This site asks a binder to satisfy opposite charges at close quarters: two adjacent acidic residues lie near several arginines, with hydrophobic side chains among them. The target is a segment of Arabidopsis phytochrome C (UniProt P14714), and the binder is an antibody Fv, numbered sequentially along each chain. All structures and binding outcomes here are computed predictions, not experimental measurements.

Target sequence: YLRHEVKDPEKAISFLQDLLHSSGLSEDQKRLLRTSVLCREQLAKVISDSDIEGIEEGYVELDCSEFGLQESLEAVVKQVMELSIERKVQISCDYPQEVSSMRLYGDNLRLQQILSETLLSSIRFTPALRGLCVSFKVIARIEAIGKRMKRVELEFRIIHPAPGLPEDLVREMFQPLRKGTSREGLGLHITQKLVKLMERGTLRYLRESEMSAFVILTEFPLI

Starting design: VH: QVQLVQSGAEVKKPGASVKVSCKASGYGFTTTGIHWVRQAPGQGLEWMGRISPYSGNTNYAQKVQGRVTMTADTSTSTAYMDLRSLRSDDTAVYYCARHDYYRGMDVWGQGTTVTVSS VL: DIVMTQTPLSLSVTPGQPASISCKSSQSLLHTEGNTYLYWYLQKPGQPPQLLIYEVSNRFSGVPDRFSGSGSGTDFTLKISRVEAEDVGIYYCMQGTHWPYTFGQGTKVEIK

Co-folded model of the target and the binder:
């Protein structure tokens, strides 16, 4: 309930920031908004850190509600846009058309947290060279369980140029937390644990010769 | 091309130390681990340890714990294995290999022969 | 330390015939994340080892499809559907689930 009370103001701040982004801002106003977003992100990290023991032990409860998938994906992209601009890394989105009409039952905030962290990490570990791009791809497969029960399997691919994440960060993502875990490793580990709380959730980091990718699978009831 | 090139053969007396180098090229040096594996004449492979060039973290096999130090110099893309207090049973070919979290040791150096004799 | 036991230690095969190598670990190789880090390496005469199979059954790039890996938990198998002359060498299994990483004793494969 302490987490709940703090997170309500955070949601309000995030909503107002989204409205400001859509309002056609001057360059000075964009800089101020970027600073505000960074402050909100710092606050969200403090709140998430207070949940570490619960997350590591696996007894954090998901806060499930109805949400629109497209709105969630747009919010994720907005959350990482300032780092994208700062590092001169473009984000390319590839969603199937059915995403625009999908309404899901699940924990929207935790889904956004998972996707934002993997996107931020991908941007952070993409060289600041002209023309480099992080690709955010969604693949959806709808499974009908009778005429009234539908579920969707979502595959999120966050693809960035080789060489990608250092191996020890990939290791920190999957091993139990310990003293000496890096800040980047901690964020990725929390993300991995949150994915495991999701229905049929899996997270894998793929490294190929020209690109590397996070591949996240999860399943939601479709409303 | 991804390549690991090791330093040349060494002949040492018991009690001495040896430092083998492993120079990486053709990939981002800090993105993989560097593992060291040795092979005594006519024997199988023995994992010795690893280092992360990114974090500096190491893990060592129990048999060589206390006698080995593995380091990495990111400015020269070179990993080093320093084995001290050499014994005759340390005579072996020493390999470095880059290590990916999933694929394991996918690229190996050519090997460095270390001979320990009185 | 996890002990990795290979059988047989030596194998003499007529060209074109199948070969099978067993690898057993003293503990489960299932990682807490759900993956199994079991590898197969081939060391051809006079060469460094080369990766064949990772995560039990995935062929490394450039490895012919006559090589296949299988198994789970503590029991693993490498199969060569049709042995060719270039397949001669020593095959090692290795585990990367638990520190320290450990190799099997090796299986020498020869052509009759």
């Amino acid at each position: 309930y302490l987490r709940h009370e703090v997170k309500d103001p955070e949601k309000a701040i995030s909503f107002l920031q989204d409205l400001l982004h859509s309002s056609g801002l001057s360059e000075d106003q964009k800089r101020l908004l970027r600073t505000s977003v960074l402050c909100r992100e710092q606050l969200a990290k403090v709140i998430s850190d207070s949940d570490i023991e619960g997350i590591e032990e696996g007894y954090v409860e998901l806060d499930c509600s109805e949400f629109g998938l497209q709105e969630s994906l747009e919010a994720v992209v907005k959350q990482v846009m300032e780092l994208s601009i700062e590092r001169k890394v473009q984000i390319s989105c590839d969603y199937p058309q059915e995403v625009s009409s999908m309404r899901l039952y699940g924990d929207n905030l935790r889904l956004q947290q998972i996707l934002s962290e993997t996107l931020l990490s991908s941007i952070r570990f993409t060289p600041a060279l002209r023309g480099l791009c992080v690709s955010f791809k969604v693949i959806a497969r709808i499974e009908a369980i009778g005429k009234r029960m539908k579920r969707v399997e979502l595959e999120f691919r966050i693809i960035h140029p080789a060489p990608g994440l250092p191996e020890d960060l990939v290791r920190e993502m999957f091993q139990p937390l310990r003293k000496g875990t890096s800040r980047e490793g901690l964020g990725l580990h929390i993300t991995q644990k949150l994915v495991k709380l999701m229905e049929r959730g899996t997270l894998r980091y793929l490294r190929e010769s020209e690109m590397s990718a996070f591949v996240i699978l999860t399943e939601f009831p479709l409303i | 091309q991804v390549q690991l090139v090791q330093s040349g053969a060494e002949v040492k007396k018991p009690g001495a130390s040896v430092k083998v180098s492993c120079k990486a090229s053709g990939y981002g040096f800090t993105t993989t681990g560097i593992h060291w594996v040795r092979q005594a004449p006519g024997q199988g492979l023995e994992w010795m340890g690893r280092i992360s060039p990114y974090s500096g973290n190491t893990n060592y096999a129990q048999k060589v714990q206390g006698r080995v130090t593995m380091t990495a110099d990111t400015s020269t893309s070179t990993a080093y294995m320093d084995l001290r207090s050499l014994r005759s049973d340390d005579t072996a070919v020493y390999y470095c290999a880059r290590h990916d979290y999933y694929r394991g040791m996918d690229v190996w150096g050519q090997g460095t022969t270390v001979t320990v004799s009185s | 330390d996890i002990v990795m036991t290979q059988t047989p230690l030596s194998l003499s095969v007529t060209p074109g015939q199948p070969a099978s190598i067993s690898c057993k670990s003293s503990q489960s190789l299932l990682h807490t994340e759900g993956n199994t880090y079991l590898y197969w390496y081939l060391q051809k005469p006079g060469q460094p080892p080369q990766l064949l199979i990772y995560e039990v059954s995935n062929r490394f790039s450039g490895v012919p499809d006559r090589f296949s890996g299988s198994g789970s938990g503590t029991d693993f198998t490498l199969k060569i559907s049709r042995v060719e002359a270039e397949d001669v060498g020593i095959y090692y299994c290795m585990q990367g689930t638990h520190w320290p990483y450990t190799f099997g004793q090796g299986t020498k494969v020869e052509i009759k």

Trial 1 puts aspartate in place of heavy-chain Thr31, which rests on target Pro163 and hydrogen-bonds through its backbone to Glu167 and Arg207. The change is predicted to be strongly affinity-reducing. No reliable binding mode emerges, possibly because target Glu167 repels the added carboxylate.

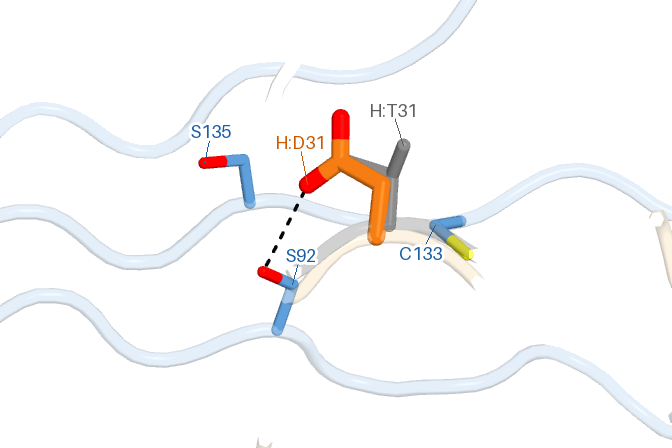
Aspartate (orange) in place of heavy-chain Thr31 (gray), with the old binder overlaid on the new pose and target Ser92, Cys133 and Ser135 in blue. Dashes in these pictures mark polar contacts in a single prediction; the text follows the consensus of the predictions, so the two can differ.

Trial 2 tests serine in place of the same heavy-chain Thr31. Introducing it slightly increases predicted affinity, and this variant becomes the running best. Serine keeps both backbone hydrogen bonds without packing on target Pro163, suggesting that the threonine methyl is dispensable. The contacts do not explain the gain.

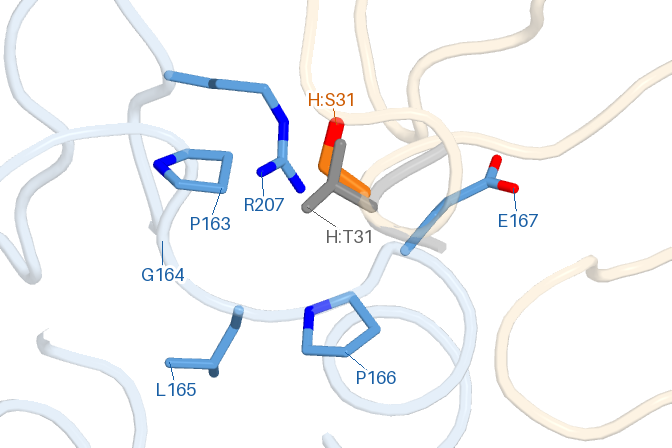
Serine in place of heavy-chain Thr31, with target Pro163, Glu167 and Arg207.

Trial 3 puts glutamine in place of heavy-chain Asp100, which forms a salt bridge with target Arg207. Modelled engagement with the target fades sharply. The complex is too uncertain to assign contacts, but a neutral amide probably cannot substitute for the charge.

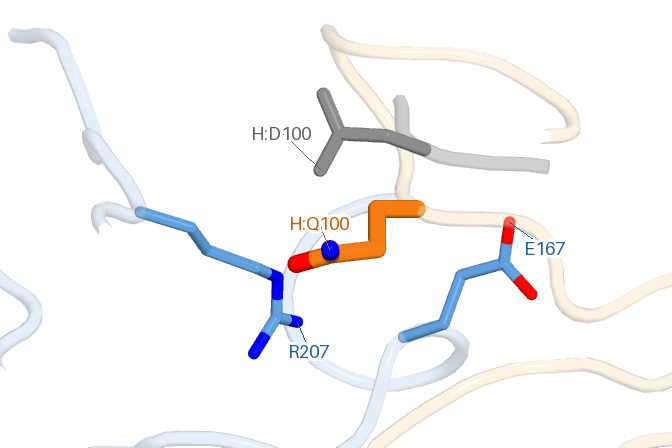
Glutamine in place of heavy-chain Asp100, with target Glu167 and Arg207.

Trial 4 combines glutamate in place of heavy-chain Arg50 with valine in place of heavy-chain Tyr102. The arginine pairs with target Asp168 near Arg171; the tyrosine lies against target Arg204 and Tyr205, hydrogen-bonding to the latter's backbone. In the prediction, this binder appears to fall far short of the running best. Its placement is unresolved, and either repulsion from target Asp168 or lost aromatic packing could be responsible.

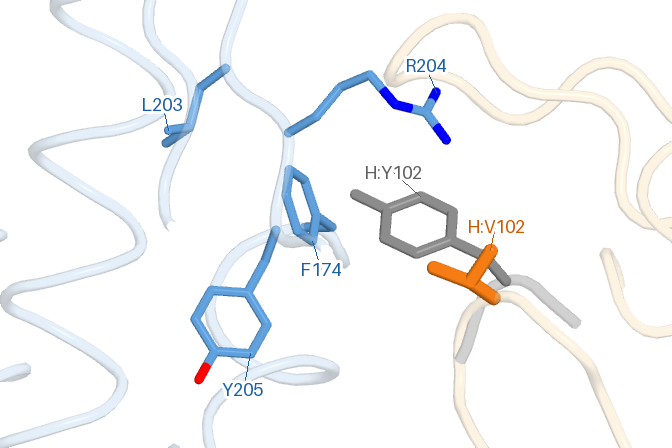
Valine in place of heavy-chain Tyr102, with target Phe174, Arg204 and Tyr205.

Trial 5 puts threonine in place of heavy-chain Gly28 and tyrosine in place of heavy-chain Thr32. The old residues only graze the target, the first at Pro163 and the second at Glu167 and Arg207. Computationally, the variant binds favorably compared with the running best, and both changes carry forward. The new threonine packs against target Pro163 and the tyrosine against Arg207, so the larger side chains plausibly fill unused space, though their contributions cannot be separated. Light-chain Asn35 gains a hydrogen bond to target Arg204, while light-chain Tyr101 loses one to target Arg171.

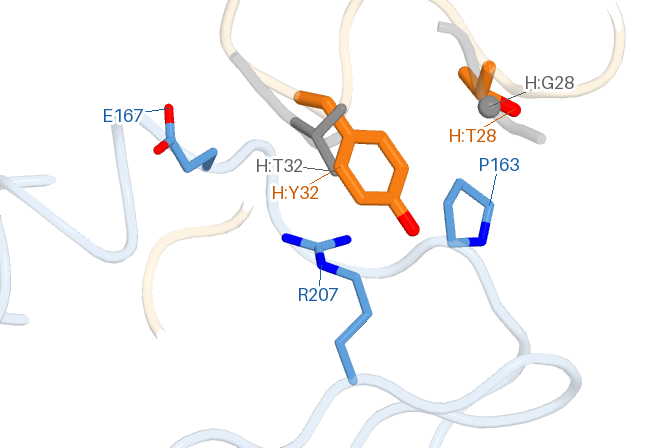
Threonine and tyrosine in place of heavy-chain Gly28 and Thr32, with target Pro163, Glu167 and Arg207.

Trial 6 tests glutamine in place of light-chain Asn35, now hydrogen-bonded to target Arg204. Predicted binding is about the same as for the running best, which is retained. The bond disappears, suggesting that it contributes little. Packing also shifts: heavy-chain Ser55 and Tyr102 gain contact with target Asp168 and Val170, while heavy-chain Thr28, Tyr101 and Tyr102 lose it with target Pro163, Phe174 and Arg204, respectively.

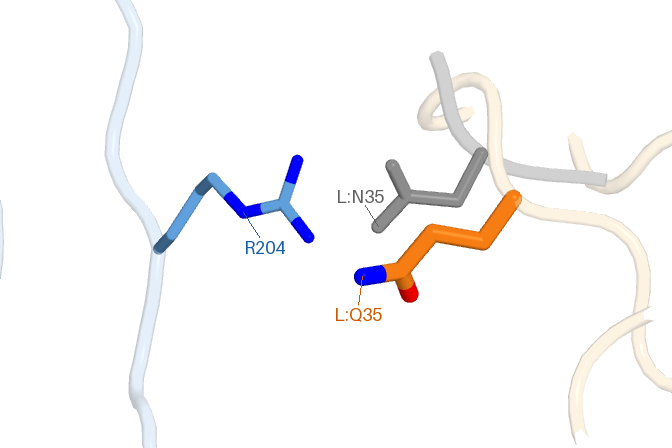
Glutamine in place of light-chain Asn35, with target Arg204.

Trial 7 puts threonine in place of heavy-chain Tyr32, which leans on target Arg207, and arginine in place of heavy-chain Gly33, whose backbone hydrogen-bonds to target Glu167. The pair is computed to be strongly affinity-reducing and gives no dependable complex. Earlier designs accommodate this threonine, so crowding by the arginine is a plausible, unisolated cause.

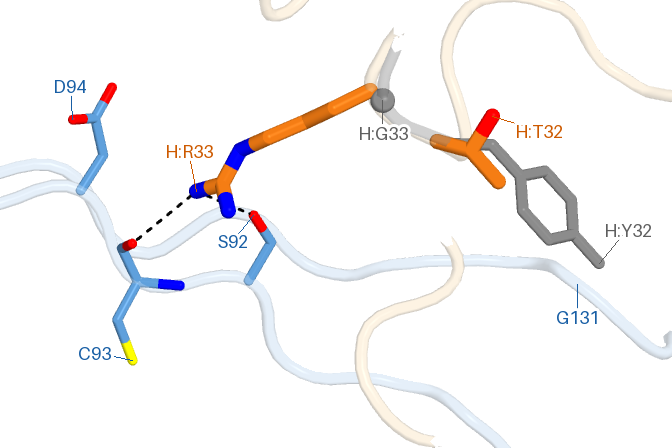
Threonine and arginine in place of heavy-chain Tyr32 and Gly33, with the old binder overlaid on the new pose beside target Ser92, Cys93 and Asp94.

Trial 8 again uses threonine in place of heavy-chain Tyr32, now with arginine in place of light-chain Glu55, the salt-bridge partner of target Arg204. Introducing both greatly decreases predicted affinity. The new contacts are uncertain, but setting arginine opposite arginine may compound the loss of the ring.

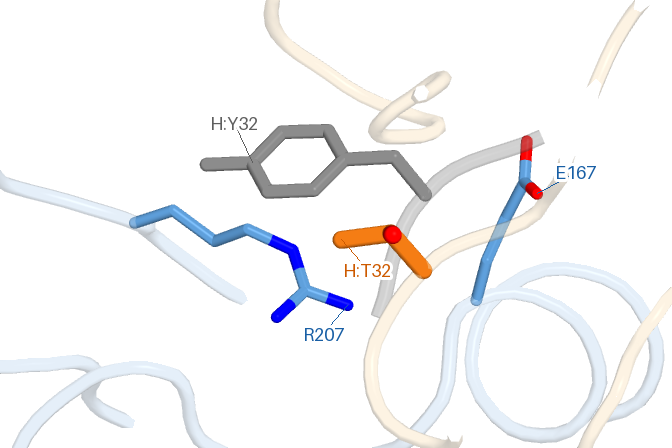
Threonine in place of heavy-chain Tyr32, with target Glu167 and Arg207.

Trial 9 puts valine in place of heavy-chain Tyr54, which covers target Phe125, Pro166 and Leu169, and asparagine in place of heavy-chain His99, which hydrogen-bonds to target Glu167. Engagement is expected to fade steeply, and no clear docking arrangement results. Valine may be too short to span the hydrophobic patch, and asparagine may miss the hydrogen bond.

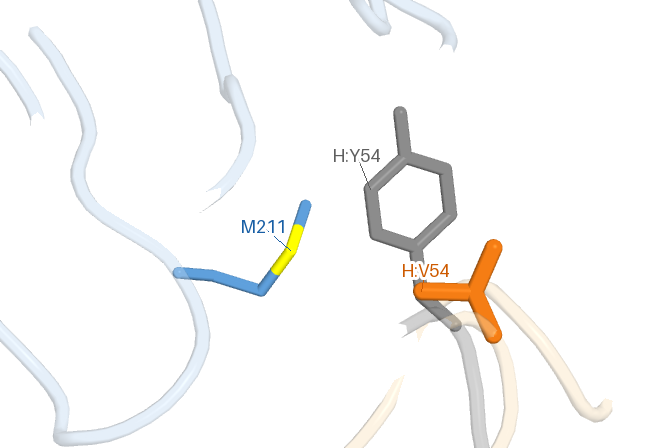
Valine in place of heavy-chain Tyr54, with the old binder overlaid on the new pose beside target Met211.

Trial 10 pairs threonine in place of heavy-chain Tyr32 with phenylalanine in place of heavy-chain Tyr102. The first tyrosine contacts target Arg207, the second Arg204 and Tyr205. The modelled binder appears to underperform the running best by a wide margin and lacks a trustworthy pose. Phenylalanine has no hydroxyl to bond with the target Tyr205 backbone, which may matter alongside the lost packing on Arg207.

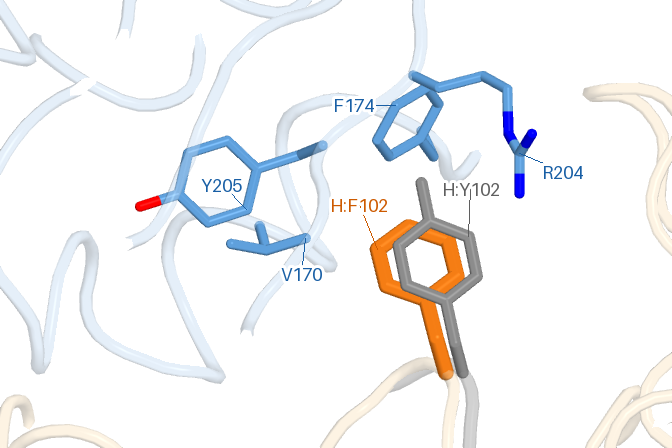
Phenylalanine in place of heavy-chain Tyr102, with target Val170, Phe174, Arg204 and Tyr205.

Trial 11 puts tryptophan in place of heavy-chain Arg50 and serine in place of heavy-chain His99. The arginine pairs with target Asp168 but sits near Arg171 and Arg178; the histidine hydrogen-bonds to target Glu167. Computationally, the variant binds more favorably than the running best and replaces it. Both new residues hydrogen-bond to target Glu167, and the tryptophan packs against Asp168 and Arg171. The neutral indole may relieve repulsion while serine makes room, although neither is tested alone. Hydrogen bonds also form from heavy-chain Ser31, light-chain His31 and light-chain Tyr101 to target Arg207, Gln175 and Arg171, respectively, while light-chain Asn35 loses its bond.

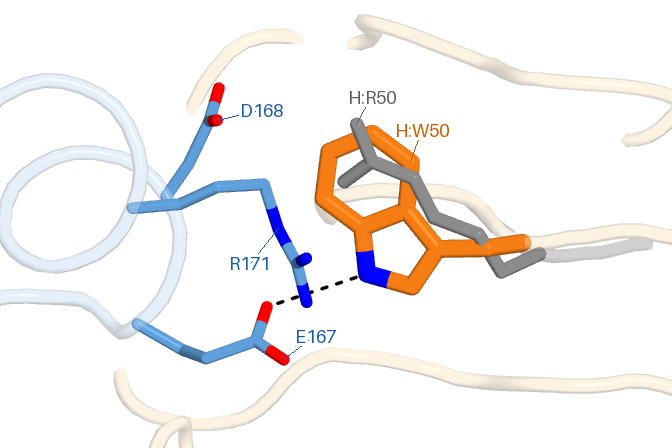
Tryptophan in place of heavy-chain Arg50, with target Glu167, Asp168 and Arg171.

Trial 12 puts valine in place of heavy-chain Ser31, which now touches target Pro163, Glu167 and Arg207, and leucine in place of light-chain Thr32, whose backbone hydrogen-bonds to target Lys196. Predicted binding is about the same, and the running best stands. Valine trades a hydrogen bond to target Arg207 for packing, and leucine only brushes target Lys196, so small gains and losses may cancel.

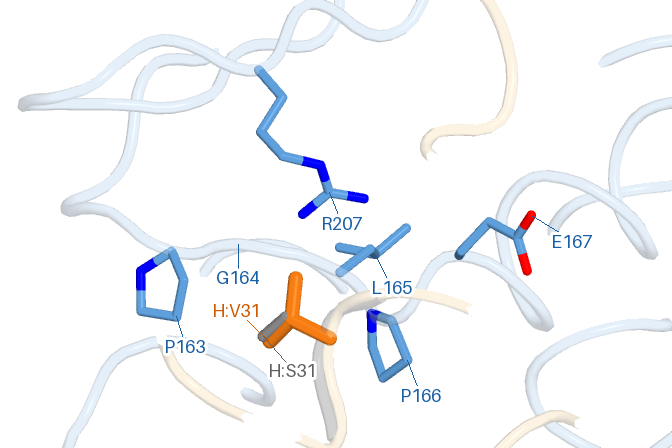
Valine in place of heavy-chain Ser31, with target Pro163, Glu167 and Arg207.

Trial 13 combines lysine in place of heavy-chain Ser52, which sits against target Asp168, with tyrosine in place of light-chain Asn35, now scarcely reaching target Arg204. The prediction classes the pair as strongly affinity-reducing, with no well-defined interface. Either larger side chain may fail to fit, despite lysine's complementary charge.

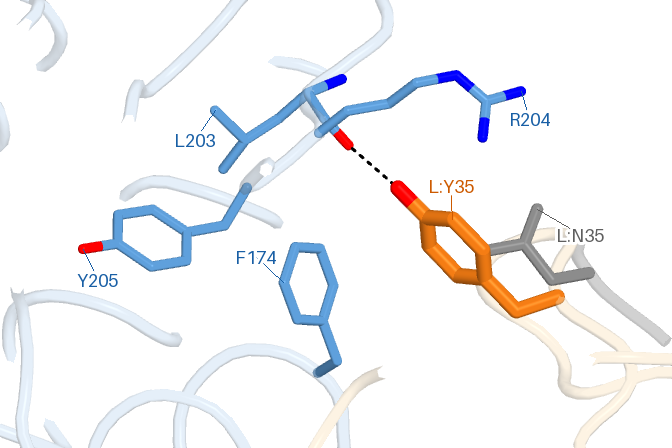
Tyrosine in place of light-chain Asn35, with target Phe174, Leu203, Arg204 and Tyr205.

Trial 14 puts arginine in place of heavy-chain Trp50, which contacts target Glu167, Asp168 and Arg171, and phenylalanine in place of heavy-chain Tyr101, which lies across target Val170, Arg171 and Phe174. Introducing both greatly decreases predicted affinity and leaves the pose uncertain. Renewed charge repulsion and the missing hydroxyl are both possible causes.

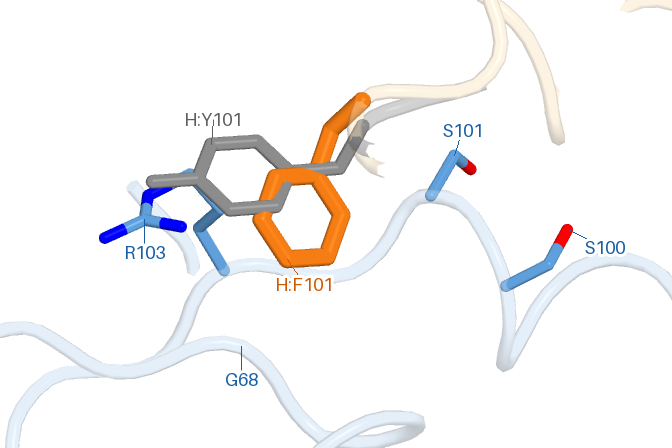
Phenylalanine in place of heavy-chain Tyr101, with the old binder overlaid on the new pose beside target Gly68, Ser100, Ser101 and Arg103.

The best design overall comes from trial 11 and is predicted to bind far better than the start. It differs by heavy-chain Thr28, Ser31, Tyr32, Trp50 and Ser99.

Final design: VH: QVQLVQSGAEVKKPGASVKVSCKASGYTFTSYGIHWVRQAPGQGLEWMGWISPYSGNTNYAQKVQGRVTMTADTSTSTAYMDLRSLRSDDTAVYYCARSDYYRGMDVWGQGTTVTVSS VL: DIVMTQTPLSLSVTPGQPASISCKSSQSLLHTEGNTYLYWYLQKPGQPPQLLIYEVSNRFSGVPDRFSGSGSGTDFTLKISRVEAEDVGIYYCMQGTHWPYTFGQGTKVEIK

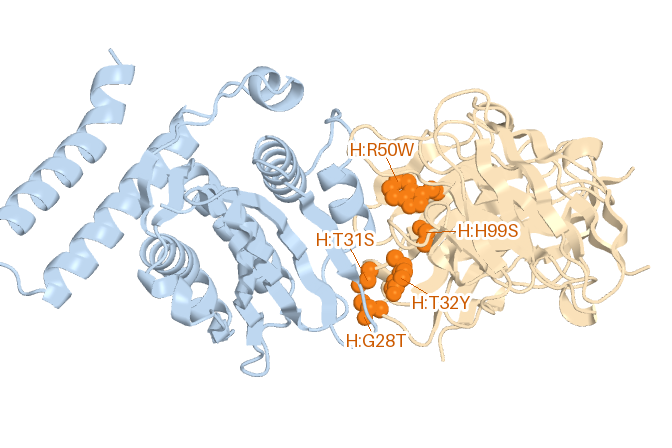
The final complex, with the target pale blue, the binder pale orange and side chains that differ from the start as orange spheres.

The predictions favor neutral hydrogen-bonding partners around target Glu167 and Asp168, supplied by heavy-chain Trp50, Ser55, Asn57, Ser99 and the Ser31 backbone. Elsewhere they favor complementary charges: heavy-chain Asp100 and Arg103 opposite target Arg207 and Glu208, and light-chain Glu55 opposite target Arg204. Heavy-chain tyrosines 32, 54, 101 and 102 cover the target's hydrophobic patches and arginines, while heavy-chain Thr28 adds packing on target Pro163.

The predictions disfavor aspartate at heavy-chain position 31, where small neutral residues fit, and loss of the charge at heavy-chain position 100. Paired changes suggest, less firmly, avoiding long basic residues at heavy-chain positions 33 and 52, charge at heavy-chain position 50, reversal of light-chain Glu55, and removal of rings or hydroxyls from the interface tyrosines.